Researcher: A tyrosine in a target loop stands out at this site, next to a proline and valine-rich strands. The target is the nitrogen fixation protein NifZ from Arthrobacter, possibly just one domain: MPLKAKDRVIAHSDIKNQGKTIVKRGDRGVVVSANGSWGKSYVVAFVPSEAADGYPVLVEAVAEDQITPG

The starting binder is a nanobody, numbered sequentially: QVQLVESGGGLVQAGGSLRLSCAASGYNSDNYWEGWYRQAPGKERELVAGILEELGFTYYADSVKGRFTISRDNAKNTVYLQMNSLKPEDTAVYYCAAPSLFNRREIYWGQGTQVTVSS

In silico complex, binder last:
């Protein structure tokens, strides 16, 4: 079940940056790139449901278990 | 220099259709989340639809899913919002915007175009 660029995903859990939730579980996103040098990690653009501006949040180093295919 | 120029707004009866256009220039669209926002009187501005064309990714607010379609003509550098099955609740000023993916303080806005849906 490897994800690749342009695959649609859903956040499986909240994602935080410096203690602030920047992506909520259930937020939709798209894979920008996949990094496979060890373990699987992804760069994902999410549309956060709780951001007032509604702009996508680019999250680097997203682990495979933090997202599901959507 | 960046320019976003909206057109296509107007008065339409409920159930009708309009197509908004946003002619864009002065930036590389690959680095920007292009979208349409709207603000009705007494309400906060809200995202209606967004597009990351290079990634084939589109987003729609729940209130417009199935009725509105966002698209981009890369040859014309123009973003469209096709609005079908319009309701009085869709009445608002519609804005085109291009926030940078990489610098959240870098946002370009159009001037807005009025859409009025009569009963």
């Amino acid at each position: 079940m490897p994800l690749k660029a342009k695959d649609r995903v859903i956040a499986h859990s909240d994602i935080k940056n410096q203690g602030k939730t920047i992506v909520k579980r259930g937020d939709r996103g798209v894979v920008v790139s996949a990094n496979g040098s060890w373990g699987k990690s992804y760069v994902v653009a999410f549309v956060p449901s709780e951001a007032a501006d509604g702009y996508p949040v680019l999250v680097e180093a997203v682990a495979e278990d933090q997202i599901t295919p959507g | 220099q960046v320019q976003l120029v909206e057109s296509g707004g107007g008065l339409v009866q409920a159930g009708g259709s309009l197509r908004l256009s946003c002619a864009a220039s002065g930036y590389n669209s690959d680095n920007y989340w292009e979208g349409w926002y709207r603000q009705a009187p007494g309400k906060e501005r809200e995202l209606v639809a967004g597009i990351l064309e290079e990634l084939g990714f589109t987003y729609y607010a729940d209130s417009v899913k199935g009725r509105f379609t966002i698209s981009r003509d890369n040859a014309k550098n123009t973003v469209y919002l096709q609005m079908n099955s319009l309701k009085p609740e869709d009445t608002a000023v519609y804005y085109c915007a291009a926030p940078s993916l990489f610098n959240r303080r870098e946002i370009y806005w159009g001037q807005g175009t009025q859409v009025t849906v009569s009963s």

Modeller: Every structure and outcome here is a prediction rather than a measurement. That tyrosine is the target's Tyr55, and the binder reaches the site mainly through its CDR loops.

Researcher: What does Phe57Ser in CDR2 do?

Modeller: It is computed to be unfavorable. The phenylalanine lies against the target's Arg8, Gly29, Val30 and Val47, and with serine no reliable pose emerges. A small polar group probably cannot cover that patch.

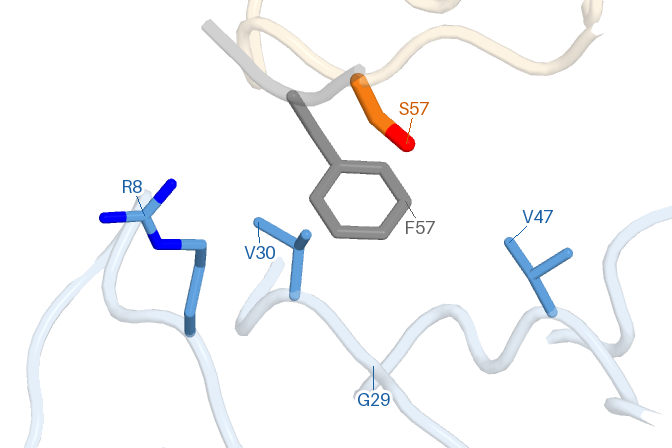
Phe57Ser near the target's Arg8, Gly29, Val30 and Val47, with the old side chain gray, the new one orange and target residues blue. These views use one predicted model apiece and draw its polar contacts as dashes; some don't hold up in repeat predictions, and the text doesn't count them.

Researcher: And Glu54Asp, in the same loop?

Modeller: That is computed to be neutral, so the starting design stays. Both acids only graze the target's Lys6.

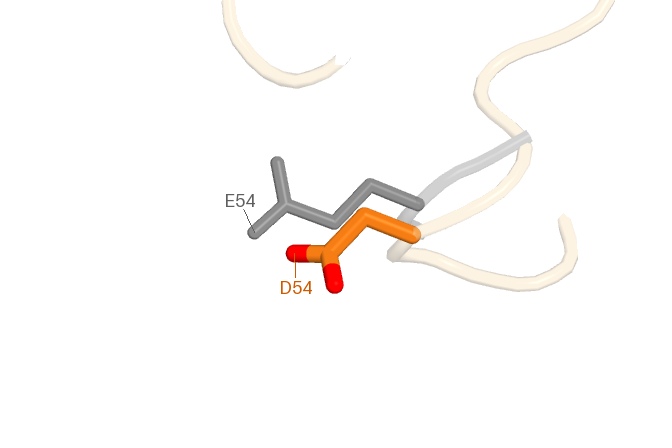
Glu54Asp, with no target residue close enough to draw.

Researcher: How about Leu55Trp + Leu101Tyr?

Modeller: The pair is computed to be unfavorable. The binder's Leu55 rests on the target's Val30, and Leu101, in CDR3, on its Pro56. With the aromatics, the placement is uncertain. Extra bulk may be responsible, at either position or both.

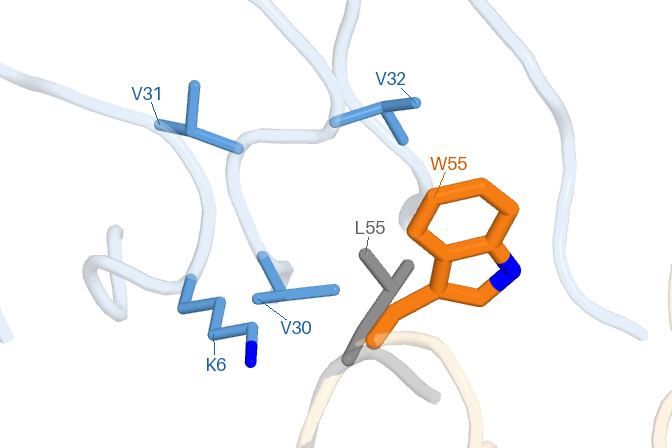
Leu55Trp, overlaid on the earlier pose, near the target's Lys6, Val30, Val31 and Val32.

Researcher: What about Pro99Val in CDR3?

Modeller: This step is computed to be strongly favorable and becomes the best design so far. Valine packs against the target's Tyr55 as proline does, and the binder's Leu101 gains contact with target Leu58. Removing proline's backbone constraint may let the loop settle better.

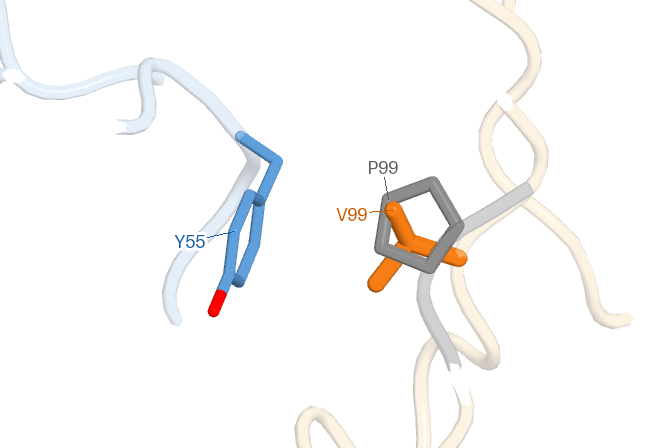
Pro99Val beside the target's Tyr55.

Researcher: With Val99 in place, what does Glu54Ser do?

Modeller: It is computed to be strongly unfavorable, leaving no dependable pose. The glutamate's faint contact with the target's Lys6 hardly explains that. Since aspartate is tolerated, negative charge may matter here.

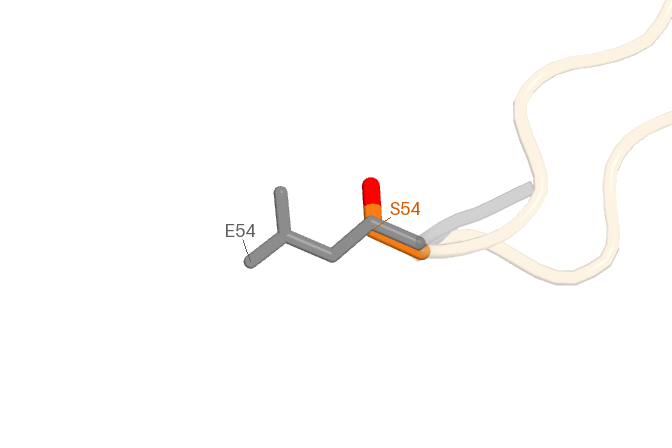
Glu54Ser, overlaid on the earlier pose, with no target residue close enough to draw.

Researcher: And Tyr59Phe in CDR2?

Modeller: Losing that hydroxyl is computed to be very unfavorable. Tyrosine touches the target's Arg28 and Val47, whereas phenylalanine keeps only Val47, and the binder's Leu101 also loses target Leu58. The polar tip probably helps seat the ring beside the arginine.

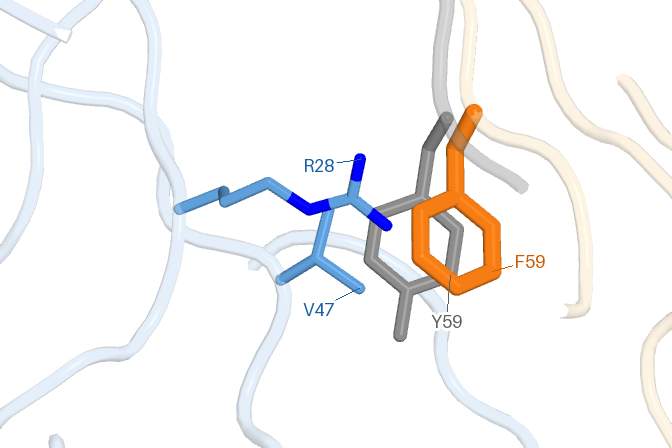
Tyr59Phe with the target's Arg28 and Val47.

Researcher: What happens with Phe57Ser + Leu101Pro?

Modeller: Together they are computed to be strongly unfavorable. The old side chains cover the target's Gly29, Val30, Val47 and Leu58, while the variant cannot be placed reliably. Ser57 is already a setback alone, so proline's share is unknown.

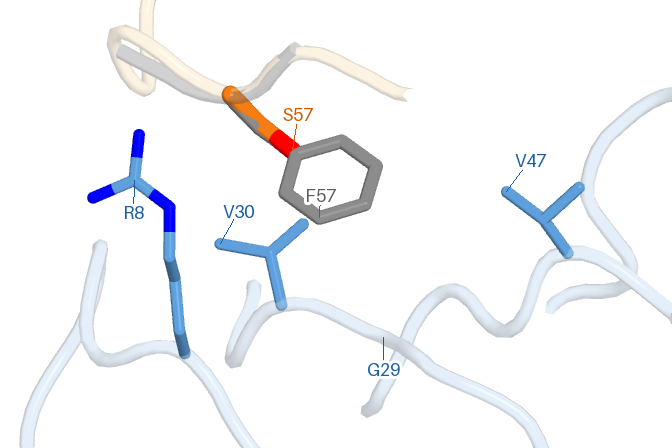
Phe57Ser, overlaid on the earlier pose, near the target's Arg8, Gly29, Val30 and Val47.

Researcher: And Leu52Phe + Leu55Val, both in CDR2?

Modeller: These are computed to be very unfavorable, with an uncertain pose. The binder's Leu52 skims the target's Val30, Ala45 and Pro56, and Leu55 rests on its Val30 and Val32. Phenylalanine might crowd the interface, or valine might fall short.

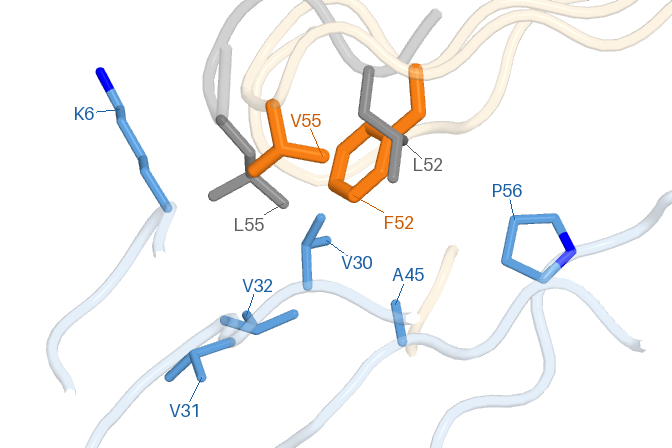
Leu52Phe + Leu55Val among the target's Lys6, Val30, Val31, Val32, Ala45 and Pro56.

Researcher: How does Leu52Met + Phe57Met + Leu101His fare?

Modeller: The trio is computed to be strongly unfavorable and gives no trustworthy pose. It trades the flat ring over the target's Val30 and Val47 for a flexible chain, puts a more polar group where leucine meets target Leu58, and alters the light contact at binder position 52. These effects cannot be separated.

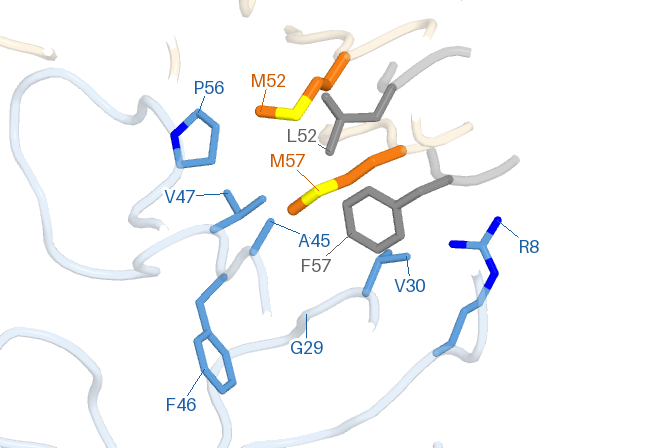
Leu52Met + Phe57Met near the target's Arg8, Gly29, Val30, Ala45, Phe46, Val47 and Pro56.

Researcher: What about Tyr59Arg?

Modeller: Arginine is computed to be very unfavorable, and the placement becomes unreliable. It removes the ring that meets the target's Val47 and Arg28, and presumably brings two positive charges together. Neither replacement matches tyrosine's combination of ring and hydroxyl.

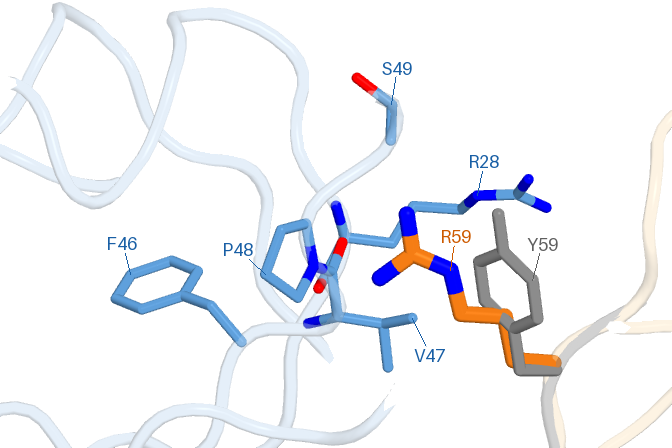
Tyr59Arg, overlaid on the earlier pose, near the target's Arg28, Phe46, Val47, Pro48 and Ser49.

Researcher: Over in CDR1, what does Trp33Leu do?

Modeller: That step is computed to be strongly unfavorable. Tryptophan spans the target's Val47, Tyr55 and Pro56, while leucine yields no convincing pose. Hydrophobicity without the broad ring seems insufficient.

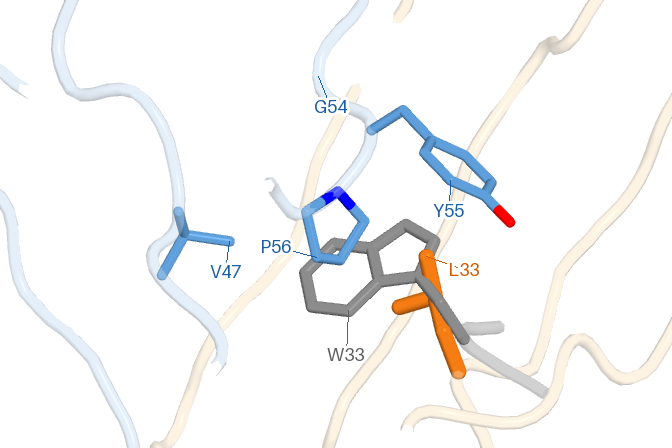
Trp33Leu with the target's Val47, Gly54, Tyr55 and Pro56.

Researcher: And Asn28Thr, also in CDR1?

Modeller: It is computed to be favorable and joins Val99 in the best design so far. Neither residue has a lasting target contact, though the binder's framework Tyr37 now packs against target Gly54. Any benefit looks indirect, perhaps through loop shape.

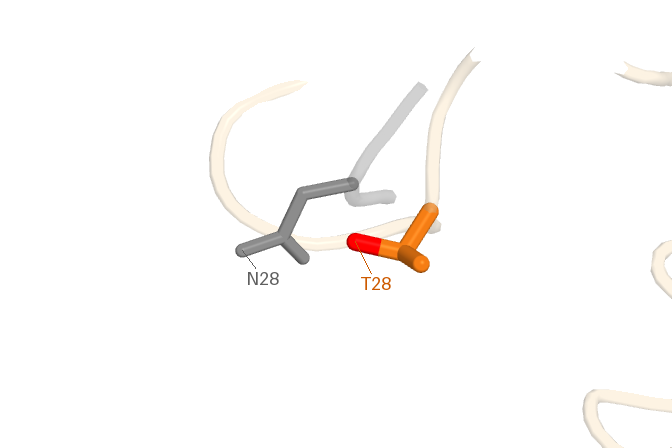
Asn28Thr, with no target residue close enough to draw.

Researcher: What comes of Trp33Thr?

Modeller: The change is computed to be very unfavorable. Of tryptophan's three target partners, threonine retains only Pro56. The binder's Tyr37 loses its packing and hydrogen bond with target Gly54, while Tyr59 leaves the target's Arg28 and touches its Pro56. The large ring appears to keep neighboring contacts aligned.

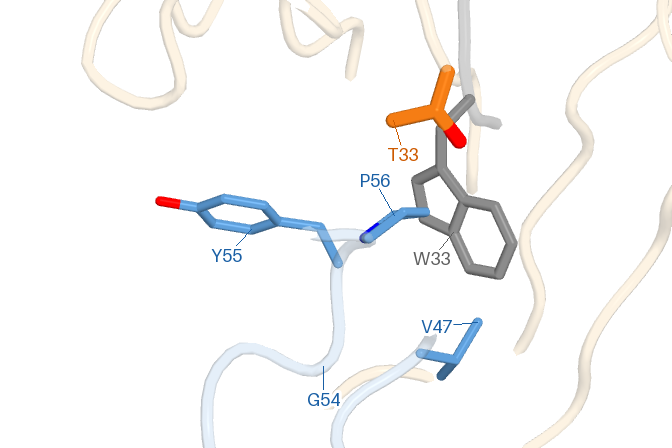
Trp33Thr with the target's Val47, Gly54, Tyr55 and Pro56.

Researcher: How about Gly56Asp + Leu101Met?

Modeller: This pair is computed to be favorable, and both carry forward. Where glycine has no steady contact, aspartate forms a salt bridge with the target's Lys6. Methionine packs against the target's Pro56 and Leu58, which leucine by now only brushes. The binder's Thr58 gains a backbone hydrogen bond to target Arg8, though Tyr37 loses its packing on target Gly54. Charge pairing and a longer hydrophobic reach could each contribute.

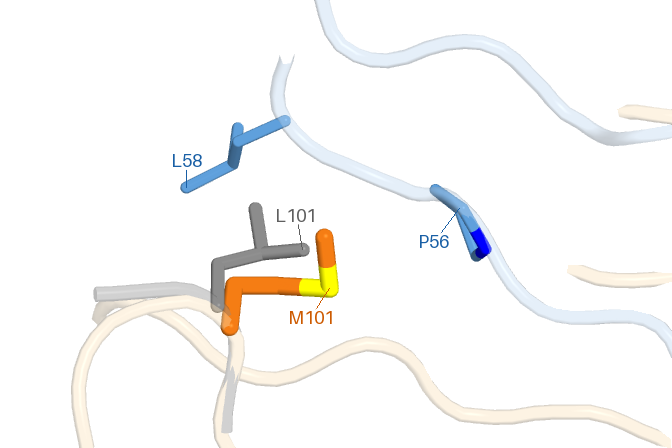
Leu101Met with the target's Pro56 and Leu58.

Researcher: And Arg105Leu in CDR3?

Modeller: It is computed to make little difference and is not kept. Arginine grazes the target's Tyr55, and leucine has no steady partner. The binder's Tyr59 gains a hydrogen bond to target Arg28 and Arg104 packs on target Tyr55, but Phe102 loses target Leu58. Those shifts may cancel.

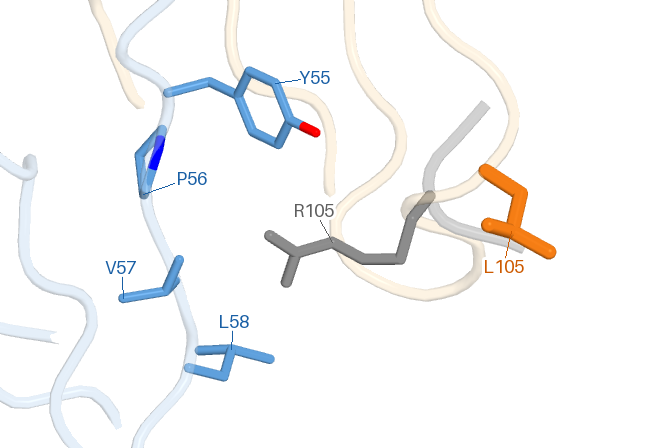
Arg105Leu near the target's Tyr55, Pro56, Val57 and Leu58.

Researcher: What does Glu53Ser + Ser100Asn + Phe102Tyr do?

Modeller: The combination is computed to be favorable and is kept. Binder positions 53 and 100 make no steady contact before or after, and tyrosine keeps phenylalanine's packing on the target's Leu58. The binder's Leu55 gains contact with target Lys6, and Arg104 with target Tyr55 and Val57. The loops may sit better, but no single substitution can take the credit.

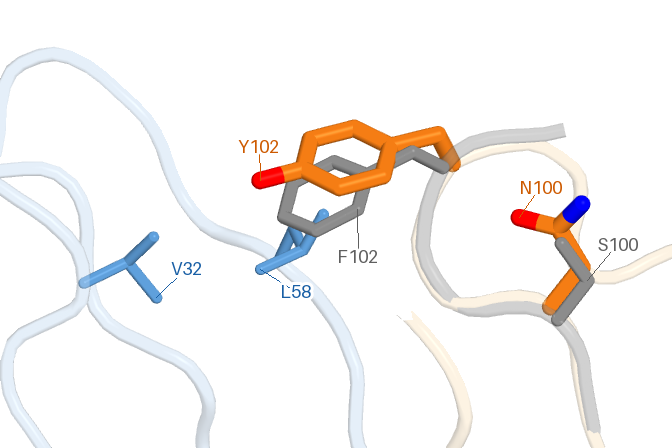
Ser100Asn + Phe102Tyr near the target's Val32 and Leu58.

Researcher: Which design is best overall?

Modeller: The one carrying Asn28Thr + Glu53Ser + Gly56Asp + Pro99Val + Ser100Asn + Leu101Met + Phe102Tyr. It is computed to be far more favorable than the start, with a confidently predicted interface: QVQLVESGGGLVQAGGSLRLSCAASGYTSDNYWEGWYRQAPGKERELVAGILSELDFTYYADSVKGRFTISRDNAKNTVYLQMNSLKPEDTAVYYCAAVNMYNRREIYWGQGTQVTVSS

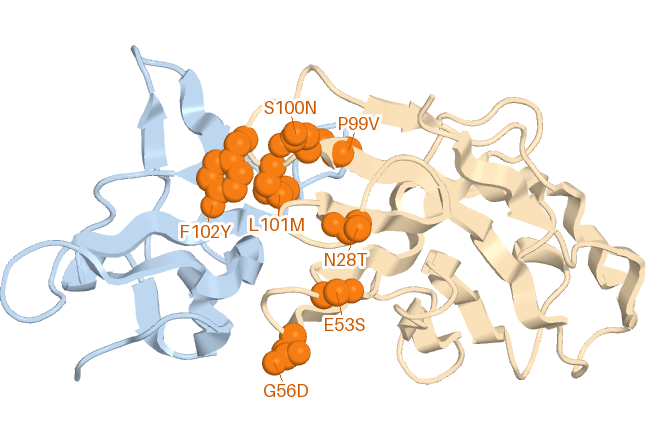
The final complex, with the target pale blue, the binder pale orange and side chains that differ from the start as orange spheres.

Researcher: So what does this target want from a binder?

Modeller: The predictions favor an aromatic core, with the binder's Trp33 across the target's Val47, Tyr55 and Pro56, Phe57 over its Val30 patch, and Tyr59 offering a ring and hydroxyl to its Arg28. In CDR3 they favor valine over proline at 99, against the target's Tyr55. The best design also covers target Leu58 with Met101 and Tyr102, and target Val30 and Val32 with Leu55, though those choices are never tested alone.

Around that core, acids meet basic target residues: the binder's Asp56 pairs with Lys6, and its framework Asp62 with Arg28. The predictions also favor an acid at binder position 54 and threonine at 28, despite little or no direct contact. They argue against shrinking the core aromatics, removing Tyr59's hydroxyl, or putting arginine in its place.